# Reshaping a minibinder's interface with a SipL SPOCS domain protein

The starting design is a 94-residue minibinder that lays its β-sheet against the SipL SPOCS domain-containing protein of *Kurthia zopfii*.

Target sequence: MKVERSSLEIPAHIHTNIELEKEMHIPIGKILKAVTCTFNSEILLIIVPLDKIISLSKCEKLDGDFEIIGDFEVIEEIFNSTSTTKIYLDRSLFFQPEYYVLDWHVRMVRLVLLEEIIQSINFNAWVDFTE

Starting design: SDNFNAKDIMDEIDKVRDQIRSAIYDKLDEGRGTFDSEFILDGKLLFLHVFFFVGPNEGEDWLVILHTVYNKKGDIVFYHPDEILVSDFLDLVN

A model of the two together, with the target as the first chain:
């Protein structure tokens, strides 16, 4: 697998994903996000494309208390995590062979193959929770 | 040029479908693997990379098969994901 990273530094004047899309030509649908949720008081992360939302109707199949906490950027910590936090990959990720990972903390963006995401993230299962 | 017909690429992939299925079958216990081949289409050398894995799931295990085709520059010119139940895959190859 190709390891060369297409890492780009985010110019200081860019502050939003919309500005990023317009100036660096990075479509928001190719950006990864993490949706933090609770299920019966346990924290879990669902990795999805930025332009997808969690479907309440699909989550009704879960027999328990499900709550969406918020959307967060996927950062490098998730790729290297050995944490006990439950991480799920959503099937909507199959739409595209590669995604951008943003790190606003260090103002970097890199293009990552879906294969690399699958191999690098210690995830618990695939899910079908988006619309 | 680098603007290939998707059906033509899929036809080339289908020529090695039995080899892909054999590679998957051989690695099914490991739960993931790859298959690589090359073909010429419209006078251009293209590279097929197949990544497959059995996903952890809450039901029957699913086999996911990701087909990616690269040109000589390393650009992706074709992508096709497939999913199939492991049980259905075993019925196909047996």

On binder strand 2, His49 hydrogen-bonds to target Glu115, while Phe51 and Phe53 meet target Ile118. On strand 3, Val64 rests on target Phe94 and Leu66 on target Leu114. Ile76, in a loop, and Tyr79, on strand 4, lie against target Pro97, and Glu83 forms a salt bridge with target Arg91. Throughout, residues belong to the binder unless labelled as the target's.

All structures here are computed, and every binding outcome is a prediction drawn from those models rather than a measurement.

## The sheet around target Leu113 and Pro97

Trial 1 puts serine in place of Asn57 and tryptophan in place of Tyr70. Predicted binding is improved. The tyrosine only grazes target Leu113, whereas the larger indole settles against target Val3, Arg5 and Leu113. Position 57 makes little contact either way, so the added packing is the likelier cause, though neither mutation is tested alone. This design becomes the baseline, the best so far, on which trials are built and judged.

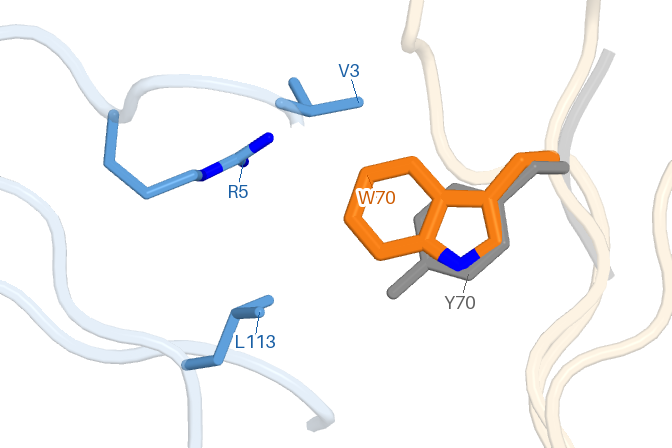
Tryptophan in place of Tyr70 beside target Val3, Arg5 and Leu113, with the old side chain gray, the new one orange and target residues blue. Dashes in these pictures mark polar contacts in a single prediction; the text follows the consensus of the predictions, so the two can differ.

Trial 2 introduces tyrosine in place of Arg21, lysine in place of Glu60 and histidine in place of Tyr79. The result is a predicted gain. His79 keeps the hydrogen bond to the backbone of target Phe94 and the packing along target Phe95 to Pro97. Positions 21 and 60 make no lasting contact, but Ser57 now lies against target Trp126 and bonds to its backbone, so the benefit may be indirect. All three mutations join the baseline.

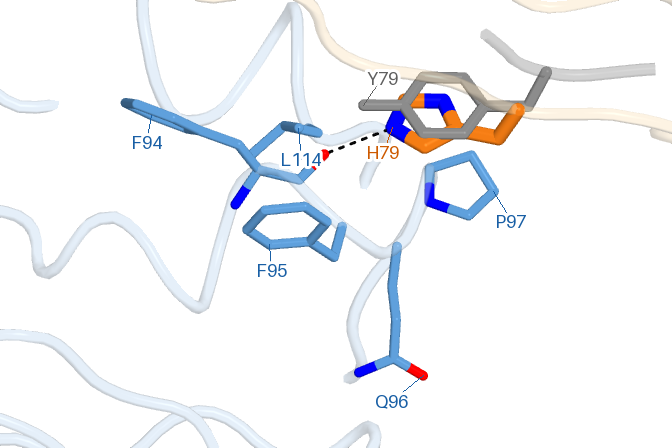
Histidine in place of Tyr79, with target Phe94, Phe95, Gln96 and Pro97.

Trial 3 tests leucine in place of both Ile76 and Pro81, and is predicted to bind far worse. Leu76 still meets target Pro97, but Leu81 loses proline's contact with target Phe95. His79 also loses that contact, along with its hydrogen bond. Proline's rigid ring may hold strand 4 in a shape that suits this surface. The baseline stands.

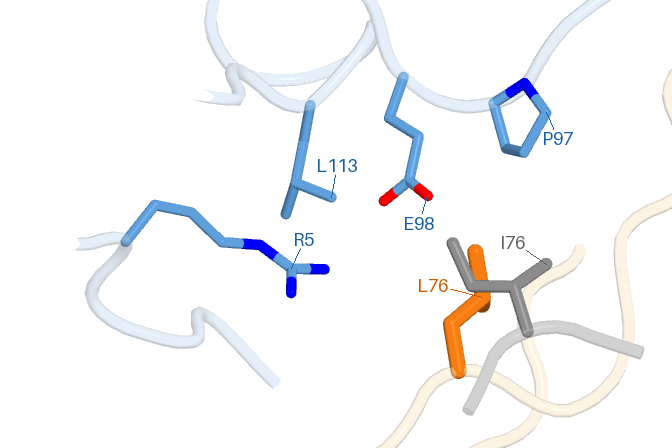
Leucine in place of Ile76, near target Pro97 and Glu98.

Trial 4 combines phenylalanine in place of Pro56, methionine in place of Trp70 and threonine in place of Pro81. A large predicted loss follows, and none is kept. Met70 has no stable contact where the indole covered target Val3 and Leu113, and positions 56 and 57 lose their hydrogen bonds to target Trp126. Thr81 bonds to the backbone of target Phe94, but His79 stops doing so.

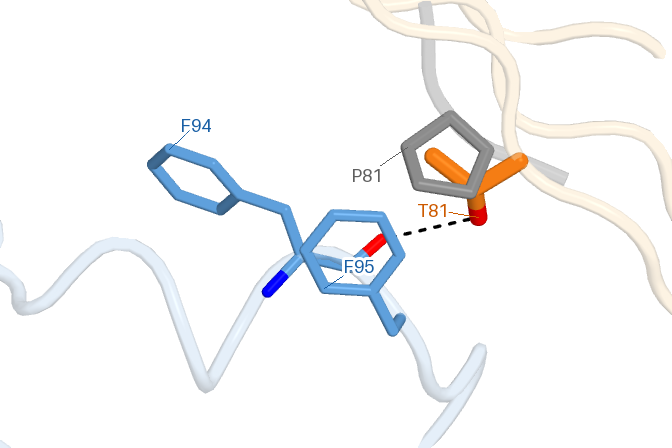
Threonine in place of Pro81, beside target Phe94 and Phe95.

## Facing the target's helices

Trial 5 uses histidine in place of Arg32, asparagine in place of Pro56 and isoleucine in place of Leu66. Predicted binding is essentially unchanged, so the baseline stays. Position 32 still only brushes target Gln119, and Ile66 still rests on target Leu114. Asn56 gives up packing on target Ala125 but keeps the main-chain hydrogen bond with target Trp126, which may matter more.

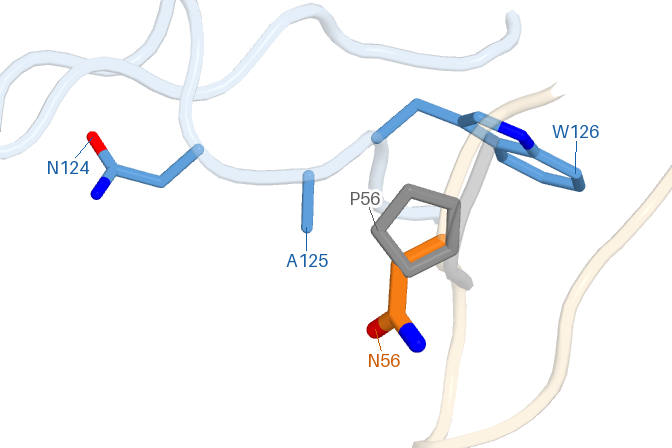
Asparagine in place of Pro56, alongside target Asn124, Ala125 and Trp126.

Trial 6 puts aspartate in place of Arg32 and methionine in place of Phe51. The pair is expected to hurt and is dropped. Phe51 spans target Glu115, Ile118 and Gln119, but methionine misses the glutamine, as does Asp32. A flat ring probably covers this helix better than a flexible chain, although Phe53 and Glu83 also lose packing.

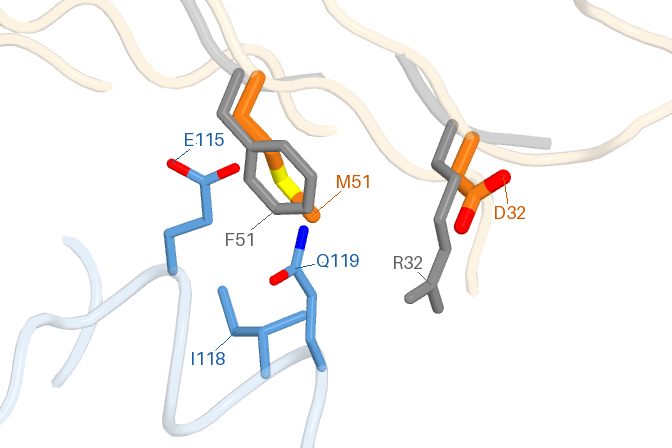
Methionine in place of Phe51 and aspartate in place of Arg32, with target Glu115, Ile118 and Gln119.

Trial 7 brings lysine in place of Asp26, glutamate in place of Asp42 and aspartate in place of Glu83. This design is predicted to bind better. The shorter acid at 83 keeps the salt bridge to target Arg91 while its packing moves from target Phe94 to target Trp126. Phe53 shifts from that tryptophan to target Phe123, and Glu58 no longer sits near the like charge of target Asp128. Both of those shifts also occur in trial 5, and positions 26 and 42 lie off the interface, so the cause is uncertain. All three mutations enter the baseline.

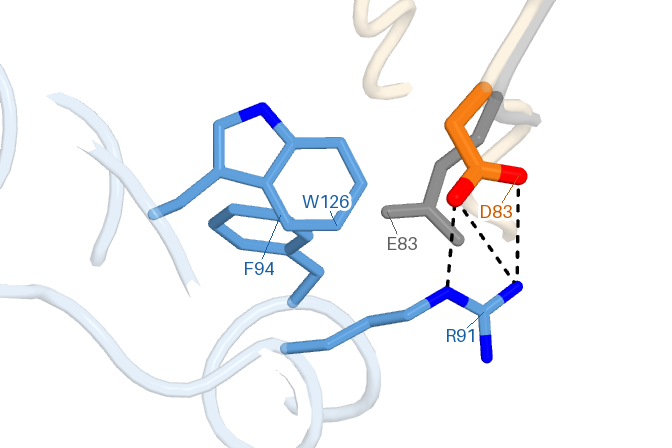
Aspartate in place of Glu83, with target Arg91, Phe94 and Trp126.

Trial 8 tries leucine in place of Phe53, asparagine in place of Trp70 and methionine in place of Pro81. Predicted binding is sharply reduced. Leu53 reaches target Trp126 but lets go of target Phe94 and Phe123, and the small, polar Asn70 leaves target Val3 and Leu113 behind. Met81 adds contact with target Arg91, apparently too little to compensate. The baseline holds.

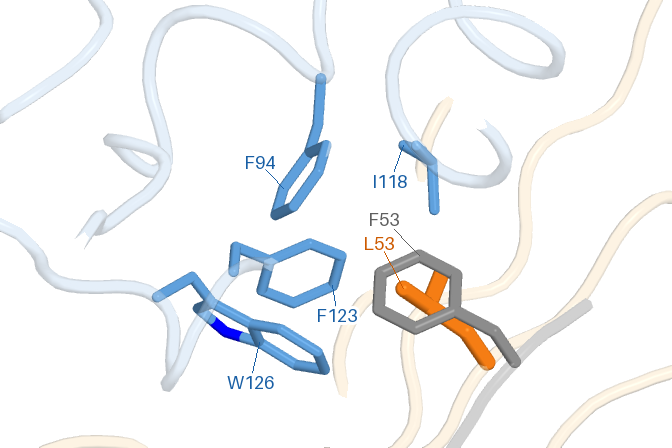
Leucine in place of Phe53, among target Phe94, Ile118, Phe123 and Trp126.

Trial 9 sets valine in place of Ser57, isoleucine in place of Gly74 and tryptophan in place of Asp83. Together they are predicted to diminish binding greatly and are discarded. Trp83 lies against target Arg91, Phe94 and Phe95 but has no charge for the salt bridge. Valine lacks the hydroxyl that bonds to target Trp126, and Pro56 loses its bond there too, while Ile74 only skims target Arg5. Added bulk seems a poor exchange for these polar links.

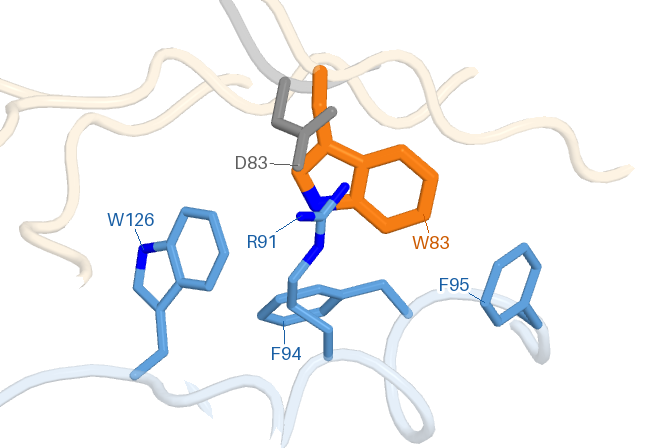
Tryptophan in place of Asp83, near target Arg91, Phe94 and Phe95.

## Strand 2 and the edge at target Trp126

Trial 10 places serine in place of Pro56 and threonine in place of Ser57. Predicted binding is reduced, and neither is retained. The hydrogen bonds to target Trp126 survive, but position 56 comes away from target Ala125 and Asp83 from target Trp126. Since trial 5 tolerates the same loss at 56, the contacts explain this only partly.

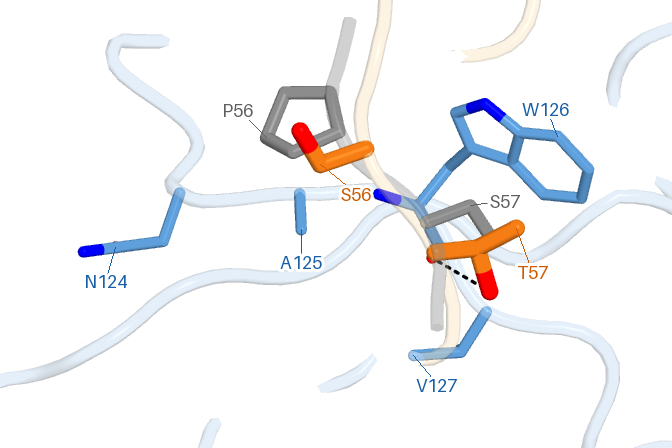
Serine in place of Pro56 and threonine in place of Ser57, along target Asn124 to Val127.

Trial 11 has tyrosine in place of His49, methionine in place of Pro56 and isoleucine in place of Ser57. The predicted loss is large. Tyr49 keeps the hydrogen bond to target Glu115 and adds packing. Target Trp126, however, loses its bonds to positions 56 and 57 and its contact with Trp62 and Val64, suggesting that this edge has loosened. The baseline remains.

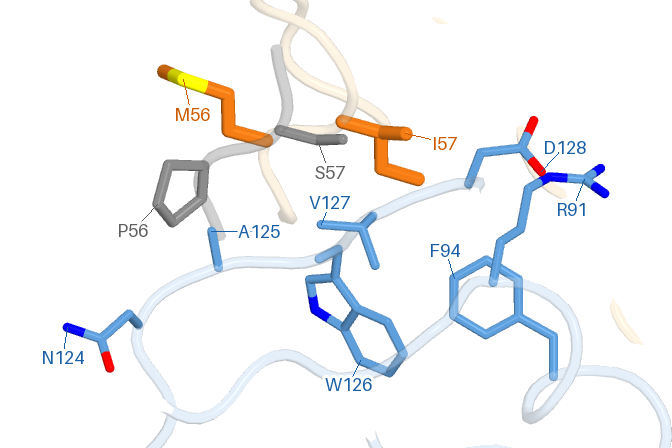
Isoleucine in place of Ser57 and methionine in place of Pro56, with target Phe94, Ala125 and Trp126.

Trial 12, with methionine in place of Phe53, asparagine in place of Ser57 and alanine in place of Val64, is predicted to bind much worse. Neither Met53 nor the shortened Ala64 reaches target Phe94. Asn57, although polar, finds no stable partner, and Pro56 loses its backbone pairing. Weaker hydrophobic packing and lost hydrogen bonds probably both contribute, and the mutations are set aside.

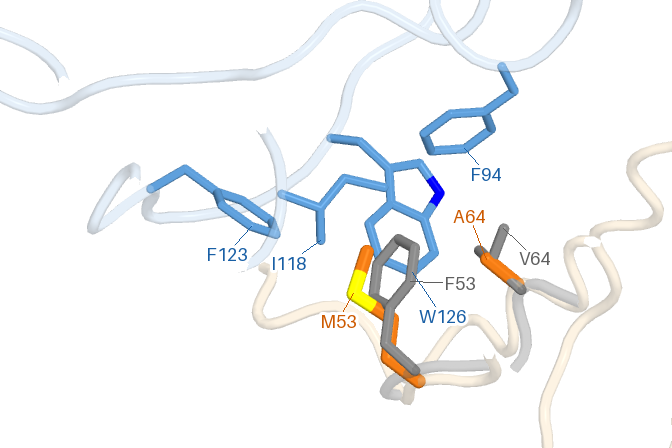
Methionine in place of Phe53 and alanine in place of Val64, with target Phe94, Ile118, Phe123 and Trp126.

Trial 13 takes tryptophan in place of Phe51, phenylalanine in place of Pro56 and arginine in place of Ser57. The combination is expected to hurt badly and is not adopted. Trp51 adds a hydrogen bond to target Glu115, Phe56 preserves proline's contacts, and Arg57 stretches along target Trp126 to Asp128. Serine's hydrogen bond disappears, though Gly55 gains one, and Phe53 leaves target Phe123. These contacts do not account for so large a drop.

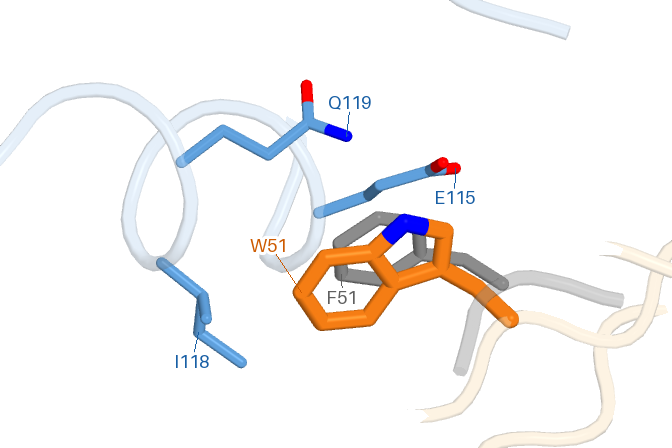
Tryptophan in place of Phe51, beside target Glu115, Ile118 and Gln119.

## Across the face of the sheet

Trial 14 pairs methionine in place of Trp62 with tryptophan in place of Thr68. Predicted binding is greatly reduced, leaving the baseline as it is. Met62 still touches target Trp126, although Asp83 no longer does. Where threonine hardly reaches target Pro97, Trp68 packs against it, bonds to its backbone and meets target Glu115. Crowding at 68 or losing the broad ring at 62 could be responsible, but the contacts leave this unexplained.

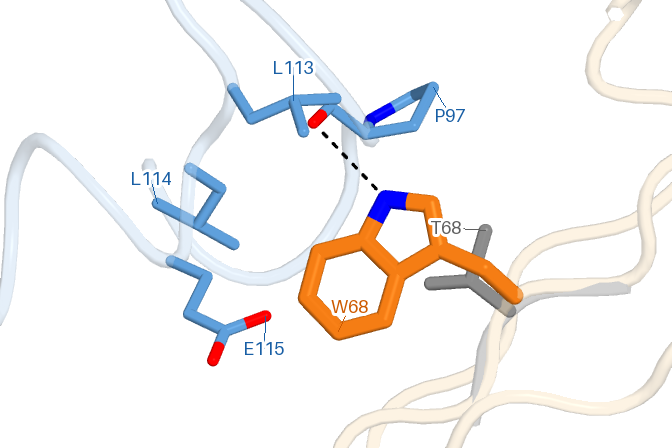
Tryptophan in place of Thr68, near target Pro97, Leu114 and Glu115.

Trial 15 puts phenylalanine in place of Arg32, tyrosine in place of Phe53 and glutamate in place of Ser57. They are predicted to diminish binding and are not carried forward. Phe32 stays peripheral, Tyr53 loses target Phe94, and Trp62 and Asp83 part from target Trp126. Glu57 trades serine's hydrogen bond for a salt bridge to target Arg91, which apparently cannot offset these losses.

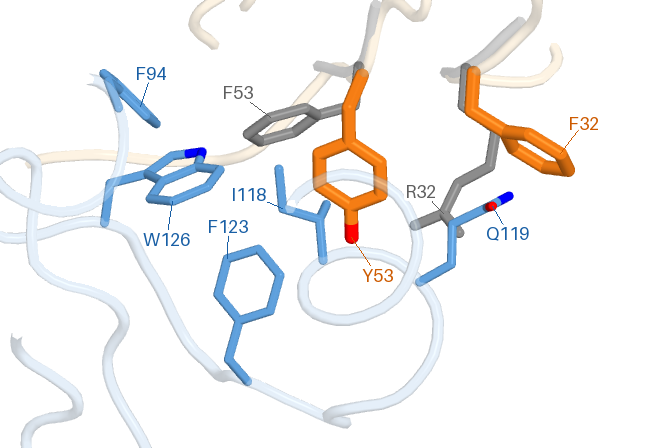
Tyrosine in place of Phe53 and phenylalanine in place of Arg32, with target Phe94, Ile118, Gln119 and Phe123.

Trial 16 tests leucine in place of Phe51, alanine in place of Ser57 and glutamine in place of His79. The outcome is a steep predicted loss. Leu51 retains only target Glu115, Ala57 scarcely reaches target Trp126, and Gln79 keeps only target Pro97. The hydrogen bonds from 57 and 79 to the target backbone are gone. Each mutation sheds contacts, so none can be singled out, and none is kept.

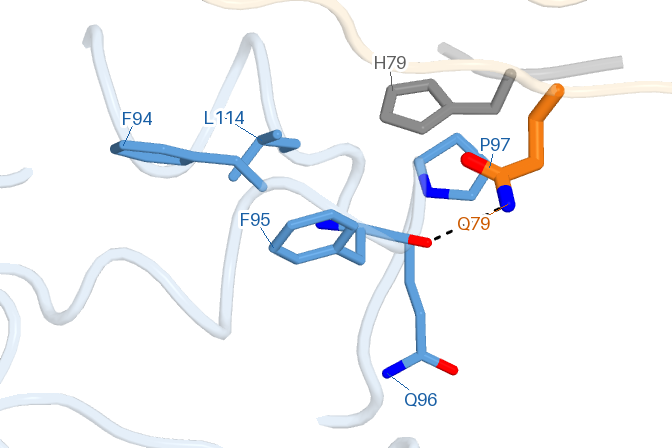
Glutamine in place of His79, alongside target Phe94 to Pro97.

## The interface as a whole

The best design is the baseline set in trial 7, which is predicted to bind far better than the start. It carries Tyr21, Lys26, Glu42, Ser57, Lys60, Trp70, His79 and Asp83, and its interface is modelled with confidence.

Final design: SDNFNAKDIMDEIDKVRDQIYSAIYKKLDEGRGTFDSEFILEGKLLFLHVFFFVGPSEGKDWLVILHTVWNKKGDIVFHHPDDILVSDFLDLVN

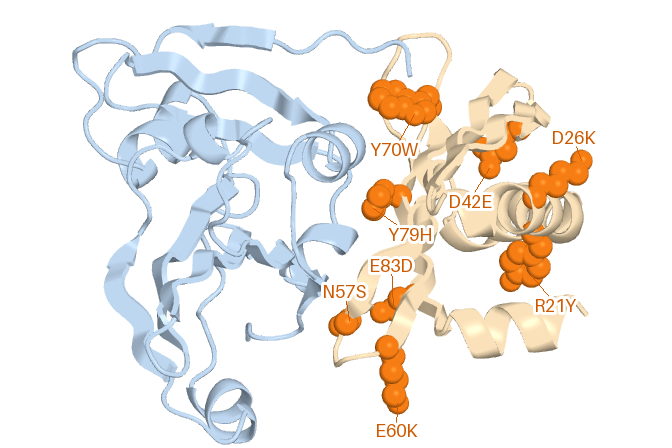
The final complex, with the target pale blue, the binder pale orange and side chains that differ from the start as orange spheres.

The predictions favor a hydrophobic sheet face rich in rings. Phenylalanines at 51 and 53 cover the helix around target Ile118, tryptophan at 70 reaches target Val3 and Leu113, and Trp62 and Val64 meet target Trp126. Aliphatic side chains at 66 and 76 and proline at 81 complete the packing.

Around that face, they favor compact polar groups: serine at 57 and histidine at 79 for the target's backbone, histidine at 49 for target Glu115, and an acid at 83 for target Arg91. Position 56 should keep its main chain paired with target Trp126.

Because mutations come in groups, these preferences are inferences. The models argue against giving up the rings at 51, 53 and 70, replacing Ser57 or Pro81, or removing the charge at 83. They also disfavor the designs with tryptophan at 51, 68 or 83, even though it makes new contacts there.